# Substitutions in a minibinder against 5-formyltetrahydrofolate cyclo-ligase

The target is 5-formyltetrahydrofolate cyclo-ligase from Candidatus Epulonipiscium sp.

Target sequence: MTIISEQEKEKLRQSFLKKRNSMDTHEIKNYSRKICDRIIHSTLYQKSQKIFTFVSFGTEVDTTPLIIHALSNHKMVAVPKVFSKTRKMIFSRITDLNELGKGHFGILEPPSSLLREETSDEKTLFIVPGLIFDIEKYRIGYGGGYYDIYFKKNLSSAITIGVAYDFQVISKIPRESHDISLDWIVTEKRCI

Starting binder sequence: MSEYLESKSIKELKDVGKELIEMFKESGTDASKYFKMFKNLKGMTDKEKLMFVFEAMIRELFH

Predicted complex (target, then binder):
Amino acid sequence: MTIISEQEKEKLRQSFLKKRNSMDTHEIKNYSRKICDRIIHSTLYQKSQKIFTFVSFGTEVDTTPLIIHALSNHKMVAVPKVFSKTRKMIFSRITDLNELGKGHFGILEPPSSLLREETSDEKTLFIVPGLIFDIEKYRIGYGGGYYDIYFKKNLSSAITIGVAYDFQVISKIPRESHDISLDWIVTEKRCI
Amino acid sequence: MSEYLESKSIKELKDVGKELIEMFKESGTDASKYFKMFKNLKGMTDKEKLMFVFEAMIRELFH
């Protein structure tokens, strides 16, 4: 990562975090429902057996409707557990949203007593968060590198879907030759 | 903005900031960009600036 590229990414992160924080609860719910419905009705989702998805924080696309639908339709659902000291992320299986507890800073996560680490395979669909995406399906996350690191070691043959509000999709983001593009991006307006 | 941060007084946010700085140190993560971010924010109250910066820090550590 060049210094200029990292400075450009940080300016974009600040700008898009401000835009996202301007969304109200009704916008978030309405657009998130549309995004989840597009995924639920896709062949990719219908053929999948494992859903690896984030649990939404703040103004993120609300994945709750997707999680509920997946559990009700007998798909295995796994959500992140982050160990910030080592900057490690695993995906842990849940059977009900009520299993989640509030960790540091109110972040919902599986409690340590219920960790059930899962691995991805060719029947896995990853639902991926981010602040900015481009039309070539690269993303800028929150700066921790968790998904980039995770996918280099663990993606296998799984399919990745970035979820975003449509304004988060721009023509091109700064990127390095080793960055990994997603397979799809879904917004309230389109699938790319 | 998360409900967690919105529920805090300015005094409580200072404690959140201390915890975040310690966690950045423990993880080996450079926090210098967040001090610059705070200095460059305009048109916000002090509480709003703290909440914005701390949300960004939380997201880097956990998301």

All structures and binding outcomes described here come from computation, and none has been measured.

## Step 1: S27H+L61W

Predicted affinity for the S27H+L61W variant falls sharply. In binder helix 2, His27 keeps the serine's contact with target Lys85 and adds hydrogen bonds to the backbone of Ser84 and Lys85. In helix 4, Trp61 rests against target Arg87, whereas the leucine met Ser84. Binder Arg59 loses its salt bridge to target Glu60 and its hydrogen bond to Tyr142, suggesting that the added bulk displaces helix 4. The starting design remains the parent sequence.

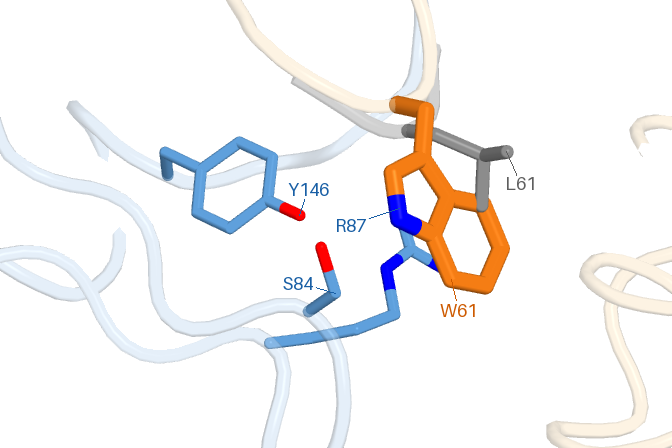
L61W is shown near target Ser84, Arg87 and Tyr146, with the old side chain gray, the new one orange and target residues blue. Only one of the repeated predictions is pictured each time, with dashes for its possible hydrogen bonds; the text goes by what most predictions agree on, which may be fewer bonds.

## Step 2: E60H

The model predicts that E60H strengthens the interface. The binder's glutamate in helix 4 only lies against target Gly143, whereas histidine also hydrogen-bonds to that residue's backbone. A glycine-rich loop exposes backbone carbonyls, which plausibly suit a hydrogen-bond donor better than a carboxylate. The backbone of binder Ser27 also gains a hydrogen bond to target Arg87. This variant becomes the parent sequence.

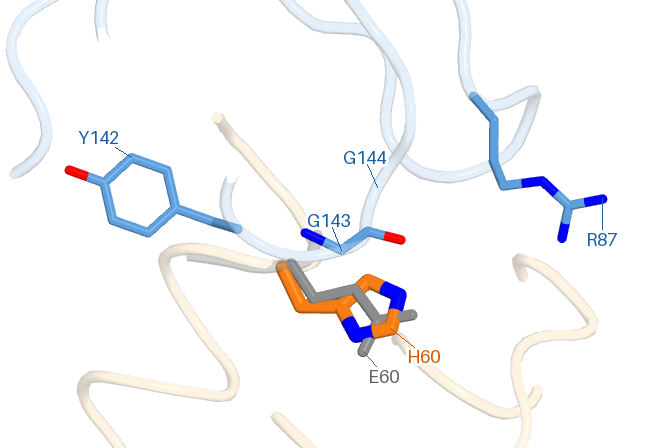
E60H is shown with target Arg87, Tyr142, Gly143 and Gly144.

## Step 3: E26D+L41V

In this model, E26D+L41V appears to leave the binder worse at binding the target. Glu26 in binder helix 2 lies along target Lys85, which the shorter aspartate hardly reaches. In a binder loop, Leu41 grazes target Lys18, while valine makes no lasting contact. Both side chains withdraw from the target, so either could contribute, and neither substitution is kept.

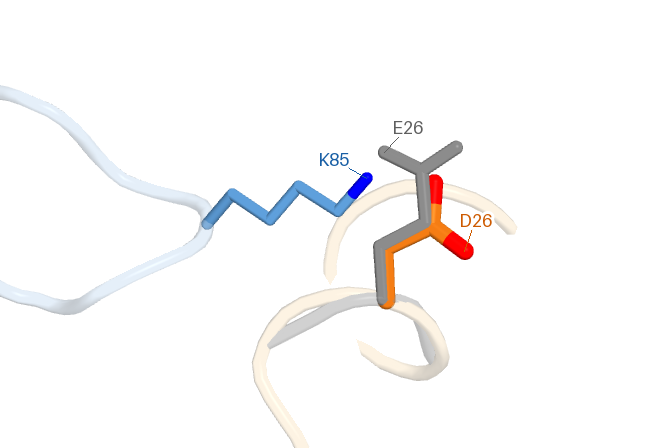
E26D is shown beside target Lys85.

## Step 4: H60N+H63I

The predicted effect of H60N+H63I on binding, judged against the parent sequence, is roughly neutral. Binder Asn60 preserves the hydrogen bond to the target Gly143 backbone and also bonds to Arg87. At the binder's C-terminus, Ile63 keeps the histidine's contact with target Tyr142 but exchanges Glu60 for Phe57. Binder Phe62 loses contact with target Val82. Gains and losses may cancel, and the parent sequence is retained.

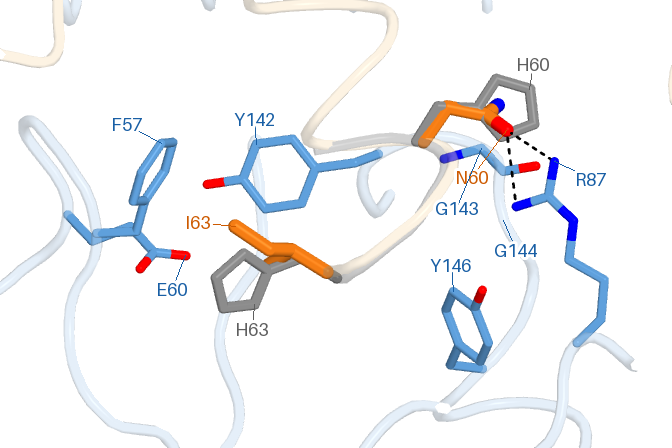
H60N+H63I is shown with target Phe57, Glu60, Arg87, Tyr142, Gly143, Gly144 and Tyr146.

## Step 5: L20F+E26S

Introducing L20F+E26S gives a steep decline in predicted binding. In binder helix 2, Phe20 meets target Phe105 as the leucine did, while Ser26 gives up most of the glutamate's contact with target Lys85. Binder Met1, Ser27 and Leu61 also lose interactions. The larger ring may push the helix out of position, although its effect cannot be separated from that of E26S. Both are discarded.

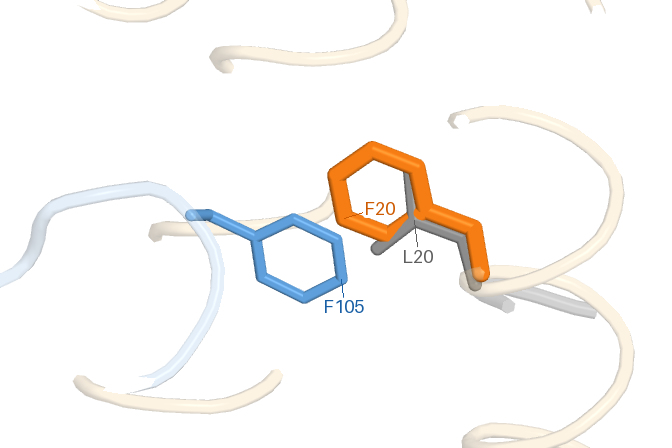
L20F is shown beside target Phe105.

## Step 6: M1E+A56W

The computed result for M1E+A56W is much weaker binding. In the parent sequence, the backbone of binder Met1 hydrogen-bonds to target Asn21, and Ala56 in helix 4 lightly touches target Leu17. The variant cannot be placed reliably on the target, so its contacts are unknown. Tryptophan may be too large for the space alanine occupies, but the new N-terminal charge could also matter. Neither is adopted.

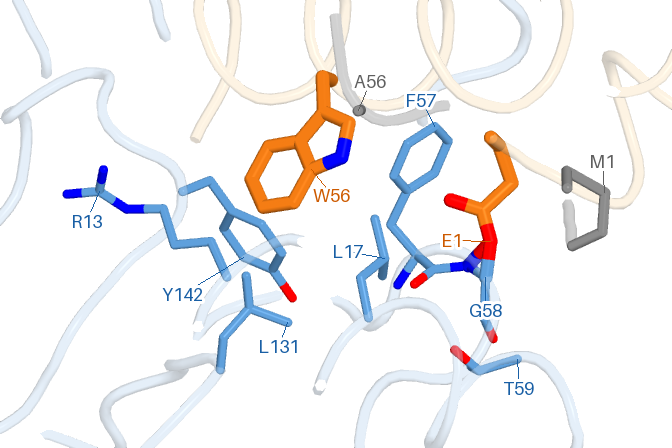
M1E+A56W is shown with target Arg13, Leu17, Phe57, Gly58, Thr59 and Tyr142.

## Step 7: E55D+I58W

Predicted affinity for the E55D+I58W variant drops greatly. Both positions lie in binder helix 4, where Glu55 skims target Asn21 and the Phe57 loop, and Ile58 nestles among target Phe57, Phe105 and Ile107. Again, the model finds no dependable binding arrangement. An indole could overfill that hydrophobic site, and aspartate is a poorer helix former than glutamate. The parent sequence stands.

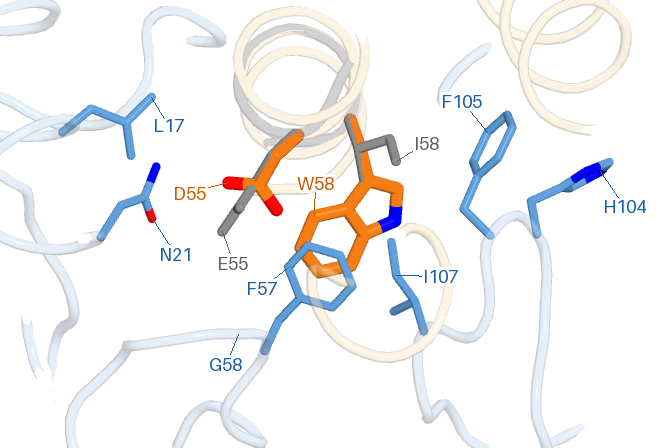
E55D+I58W is laid onto the earlier design's pose, with target Leu17, Asn21, Phe57, Gly58, His104, Phe105 and Ile107.

## Step 8: E55M+L61V

According to the model, E55M+L61V greatly weakens the interface. Binder Met55 settles against target Phe57, replacing the glutamate's light contacts. Binder Val61 retains the backbone hydrogen bond to target Tyr146 but lacks the leucine's contact with Ser84. Binder Met23 and Ser27 lose target His104 and Lys85, respectively, which suggests that changes in helix 4 also loosen helix 2. The pair is dropped.

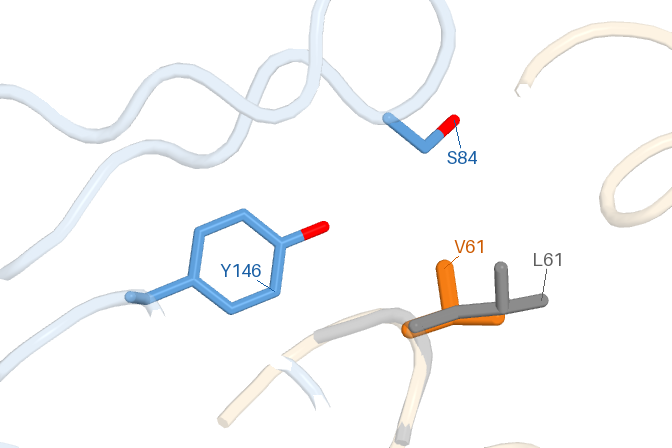
L61V is shown with target Ser84 and Tyr146.

## Step 9: M23E+L61Y

In this model, M23E+L61Y appears to make the binder far worse at binding. In binder helix 2, Glu23 turns the methionine's packing against target His104 into a hydrogen bond and still touches Phe105. Binder Tyr61 adds a hydrogen bond to target Ser84. However, binder His60 loses its bond to target Gly143, and Arg59 its bond to Tyr142. As with tryptophan and valine, the replacement for Leu61 may seat helix 4 less well, though none is tested alone. The parent sequence is unchanged.

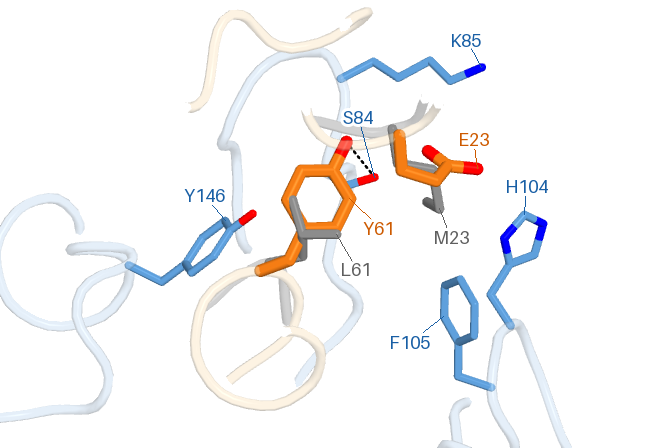
M23E+L61Y is shown with target Ser84, Lys85, His104, Phe105 and Tyr146.

## Step 10: H60S

Relative to the parent sequence, the predicted effect of H60S is a reduction in binding. Binder Ser60 only brushes the target's glycine-rich loop and lacks the histidine's hydrogen bond to the Gly143 backbone. Histidine and asparagine both make that bond, so serine is probably too short. The link from binder Ser27 to target Arg87 also disappears. His60 stays.

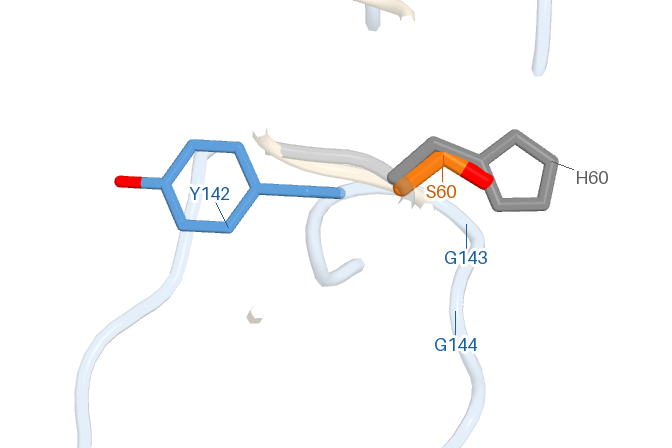
H60S is shown with target Tyr142, Gly143 and Gly144.

## Step 11: L20A+H63R

Introducing L20A+H63R brings an improvement in predicted binding. Binder Ala20 still touches target Phe105 despite its small size. Binder Arg63 keeps the histidine's contacts with target Glu60 and Tyr142, adding a salt bridge to Glu60 and a hydrogen bond to the Val55 backbone. A long, positive side chain appears to suit this acidic site, while alanine may let helix 2 sit more comfortably. The credit cannot be divided, and both enter the parent sequence.

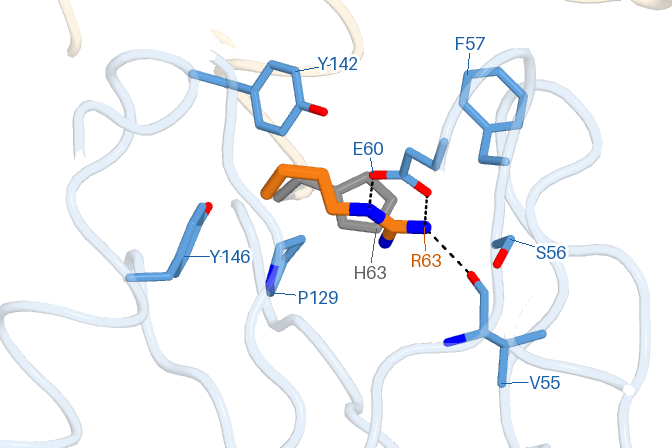
H63R is shown with target Val55, Ser56, Phe57, Glu60, Pro129, Tyr142 and Tyr146.

## Step 12: Y4Q

The computed result for Y4Q is weaker binding. Tyr4 in binder helix 1 covers target Phe105 and Gly106, whereas glutamine makes only glancing contact with Phe105. Nearby, binder Met1 loses its hold on target Asn21. The broad aromatic ring probably helps anchor the binder's N-terminal end, and Tyr4 is retained.

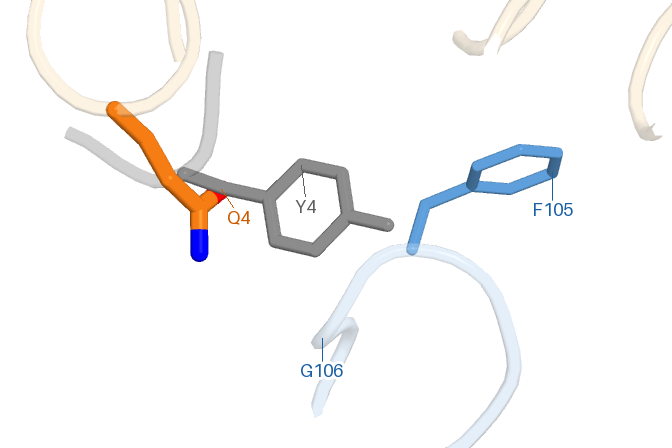
Y4Q is shown with target Phe105 and Gly106.

## Step 13: R59Y+F62Y

Predicted affinity for the R59Y+F62Y variant goes up. In binder helix 4, Arg59 forms a salt bridge with target Glu60 but sits close to the like charge of target Arg20. Tyr59 instead hydrogen-bonds to Arg20, keeps the bond to the Phe57 backbone, and lies against Leu17, Phe57, Glu60 and Tyr142. Binder Tyr62 retains the phenylalanine's contacts with target Val82, Phe105 and Ile107, exchanging His104 for Phe57.

Relief of charge repulsion is a plausible explanation, especially as binder Arg63 still pairs with target Glu60, but neither substitution is isolated. Both are carried forward.

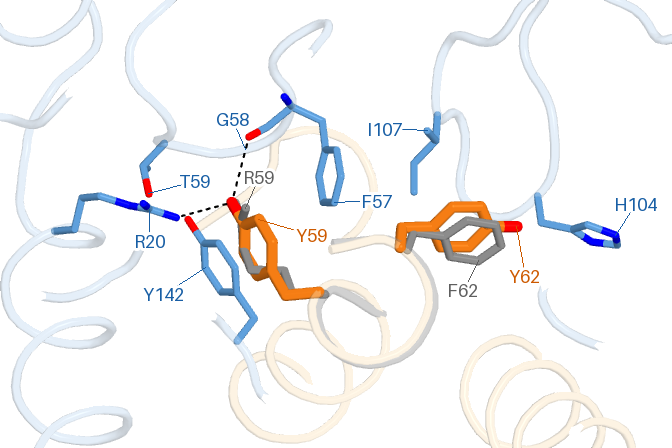
R59Y+F62Y is shown with target Arg20, Phe57, Gly58, Thr59, His104, Ile107 and Tyr142.

## Step 14: M1Q+E26W

The model indicates that M1Q+E26W weakens the interface. Binder Gln1 loses the methionine's backbone hydrogen bond to target Asn21 and only skirts Asn21 and Thr59. Binder Trp26 still touches target Lys85 but lacks the glutamate's complementary charge. Other contacts are both gained and lost, leaving the cause uncertain. The parent sequence is kept.

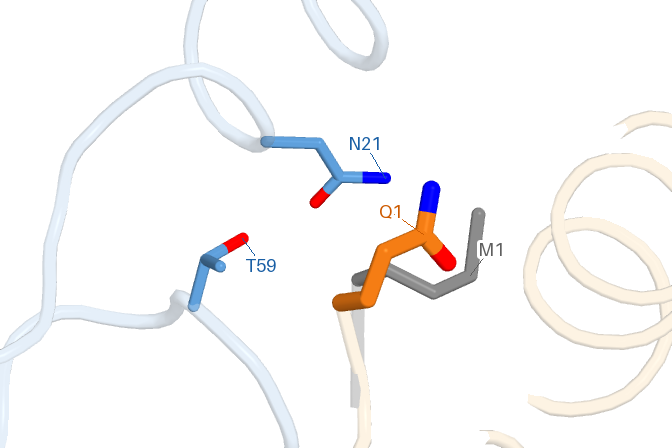
M1Q is shown with target Asn21 and Thr59.

## Step 15: M23E+R63H

In this model, M23E+R63H appears to leave binding about the same. Binder Glu23 hydrogen-bonds to target Ser84 and His104 and keeps the methionine's contact with Phe105. Binder His63 still touches target Tyr142, but trades the salt bridge to Glu60 for a hydrogen bond and loses Phe54, Val55, Phe57 and Pro129. The changes may offset each other, or both may be minor. Tolerance of Glu23 here points tentatively to L61Y in step 9. Neither substitution is adopted.

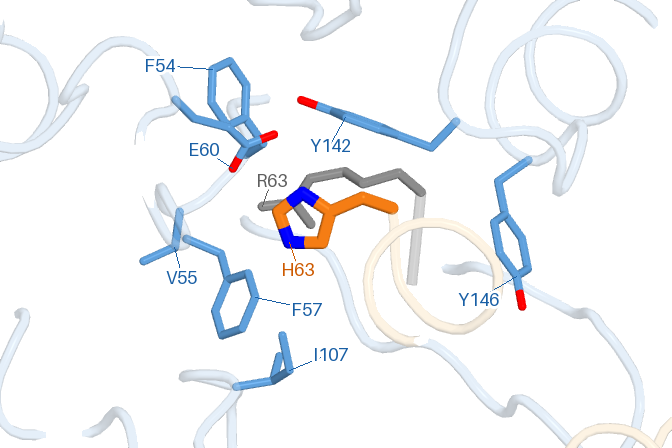
R63H is shown with target Phe54, Val55, Phe57, Glu60, Ile107, Tyr142 and Tyr146.

## Step 16: E19W+I58L

Judged against the parent sequence, the predicted effect of E19W+I58L is a large reduction in binding. In binder helix 2, Trp19 touches target His104 and Phe105 but lacks the glutamate's hydrogen bond to His104. Binder Leu58 keeps target Phe105 while exchanging Phe57 for Ile107. Binder Ala20 and Met23 both lose Phe105, and Met23 also loses His104, suggesting that the indole props helix 2 away from this loop. I58L may contribute too, and both are rejected.

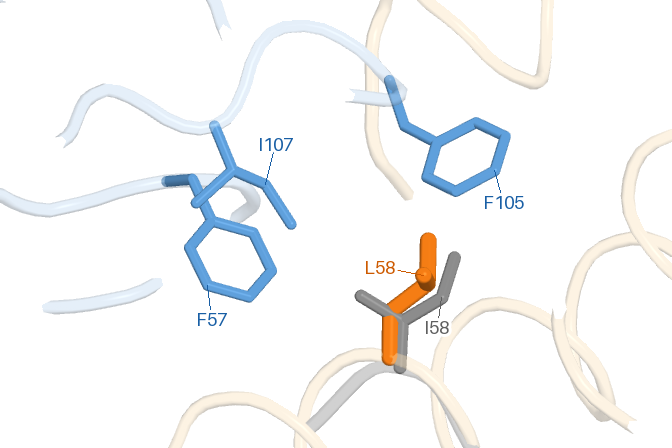
I58L is shown with target Phe57, Phe105 and Ile107.

## Step 17: M37R+H60F

Introducing M37R+H60F produces a decline in predicted binding. In binder helix 3, Arg37 keeps the methionine's contact with target Gln14 and adds a salt bridge to Glu10. Binder Phe60 lies against target Arg87, Gly143 and Gly144 but cannot make the histidine's hydrogen bond to Gly143. Binder Thr29 also loses its bond to Arg87. Together with H60S, this suggests that position 60 benefits from a donor that reaches the backbone. The parent sequence stands.

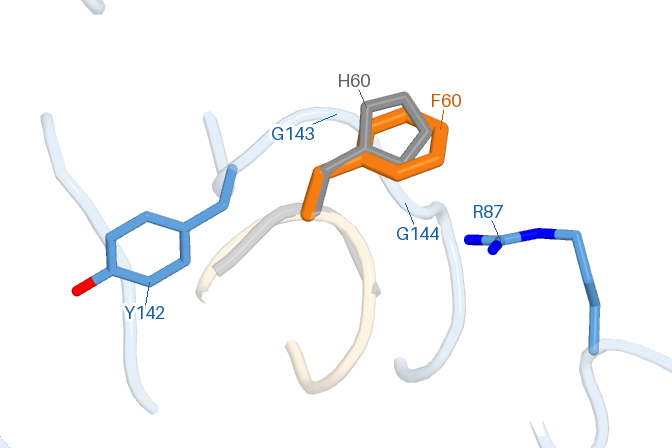
H60F is shown with target Arg87, Tyr142, Gly143 and Gly144.

## Step 18: E55L+R63H

The computed result for E55L+R63H is far weaker binding. Binder Leu55 rests on target Phe57 and forfeits the glutamate's hydrogen bond to Asn21. Binder His63 hydrogen-bonds to target Glu60 and, through its backbone, to Tyr146, but lacks the arginine's salt bridge and its bond to Val55. Because R63H is tolerated alongside M23E, E55L is the likelier cause, in keeping with the other variants at position 55. Neither is kept.

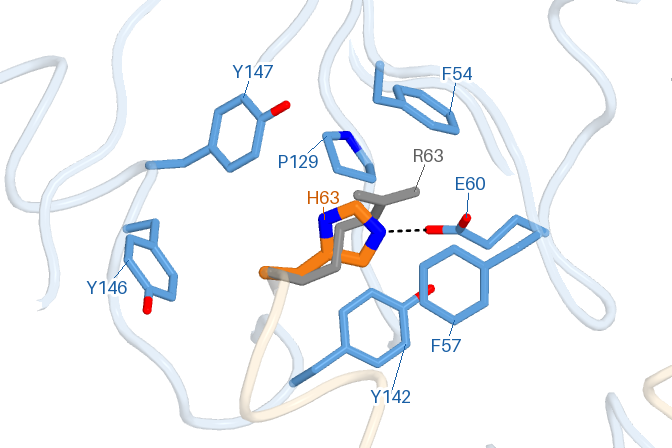
R63H is shown with target Phe54, Phe57, Glu60, Pro129, Tyr142, Tyr146 and Tyr147.

## Final design: L20A+R59Y+E60H+F62Y+H63R

The best design is the one reached in step 13. Its predicted binding is far better than that of the starting design, and its interface is modelled with confidence.

Final binder sequence: MSEYLESKSIKELKDVGKEAIEMFKESGTDASKYFKMFKNLKGMTDKEKLMFVFEAMIYHLYR

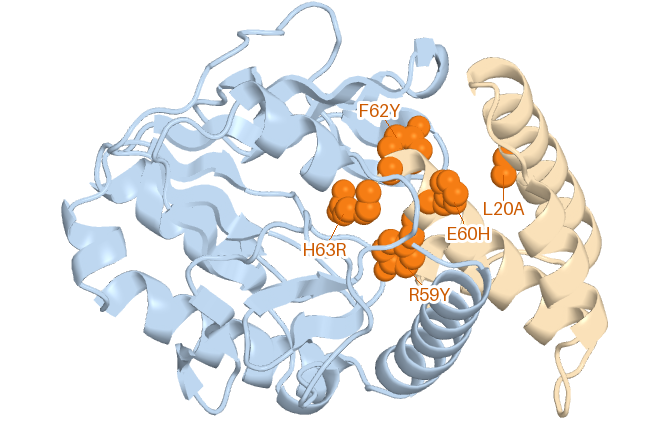
The whole final complex is shown with the target pale blue, the binder pale orange and side chains that differ from the start as orange spheres.

## What the predictions favor

Binder helix 4 and the C-terminus carry much of the interface. The predictions favor an uncharged, polar aromatic residue at position 59 beside target Arg20, and a donor at position 60 long enough to reach the target Gly143 backbone. Ile58 and an aromatic residue at 62 supply nonpolar surface for target Phe57 and Phe105. Arginine at 63 complements target Glu60, although histidine is tolerated in one pairing.

Around target His104 and Phe105, the favored binder residues are aromatic Tyr4, hydrogen-bonding Glu19, small Ala20 and Met23, with glutamate apparently acceptable at 23. Binder Glu26 against target Lys85 and Met1 against Asn21 are worth preserving.

Changes to avoid include bulky rings at binder positions 19, 20, 56 and 58, and serine or phenylalanine at 60. Every variant replacing Glu55, Ile58 or Leu61 has much weaker predicted binding, even when the replacement is conservative. Only E60H, H60S and Y4Q are tested alone, so the remaining preferences are inferences from paired substitutions.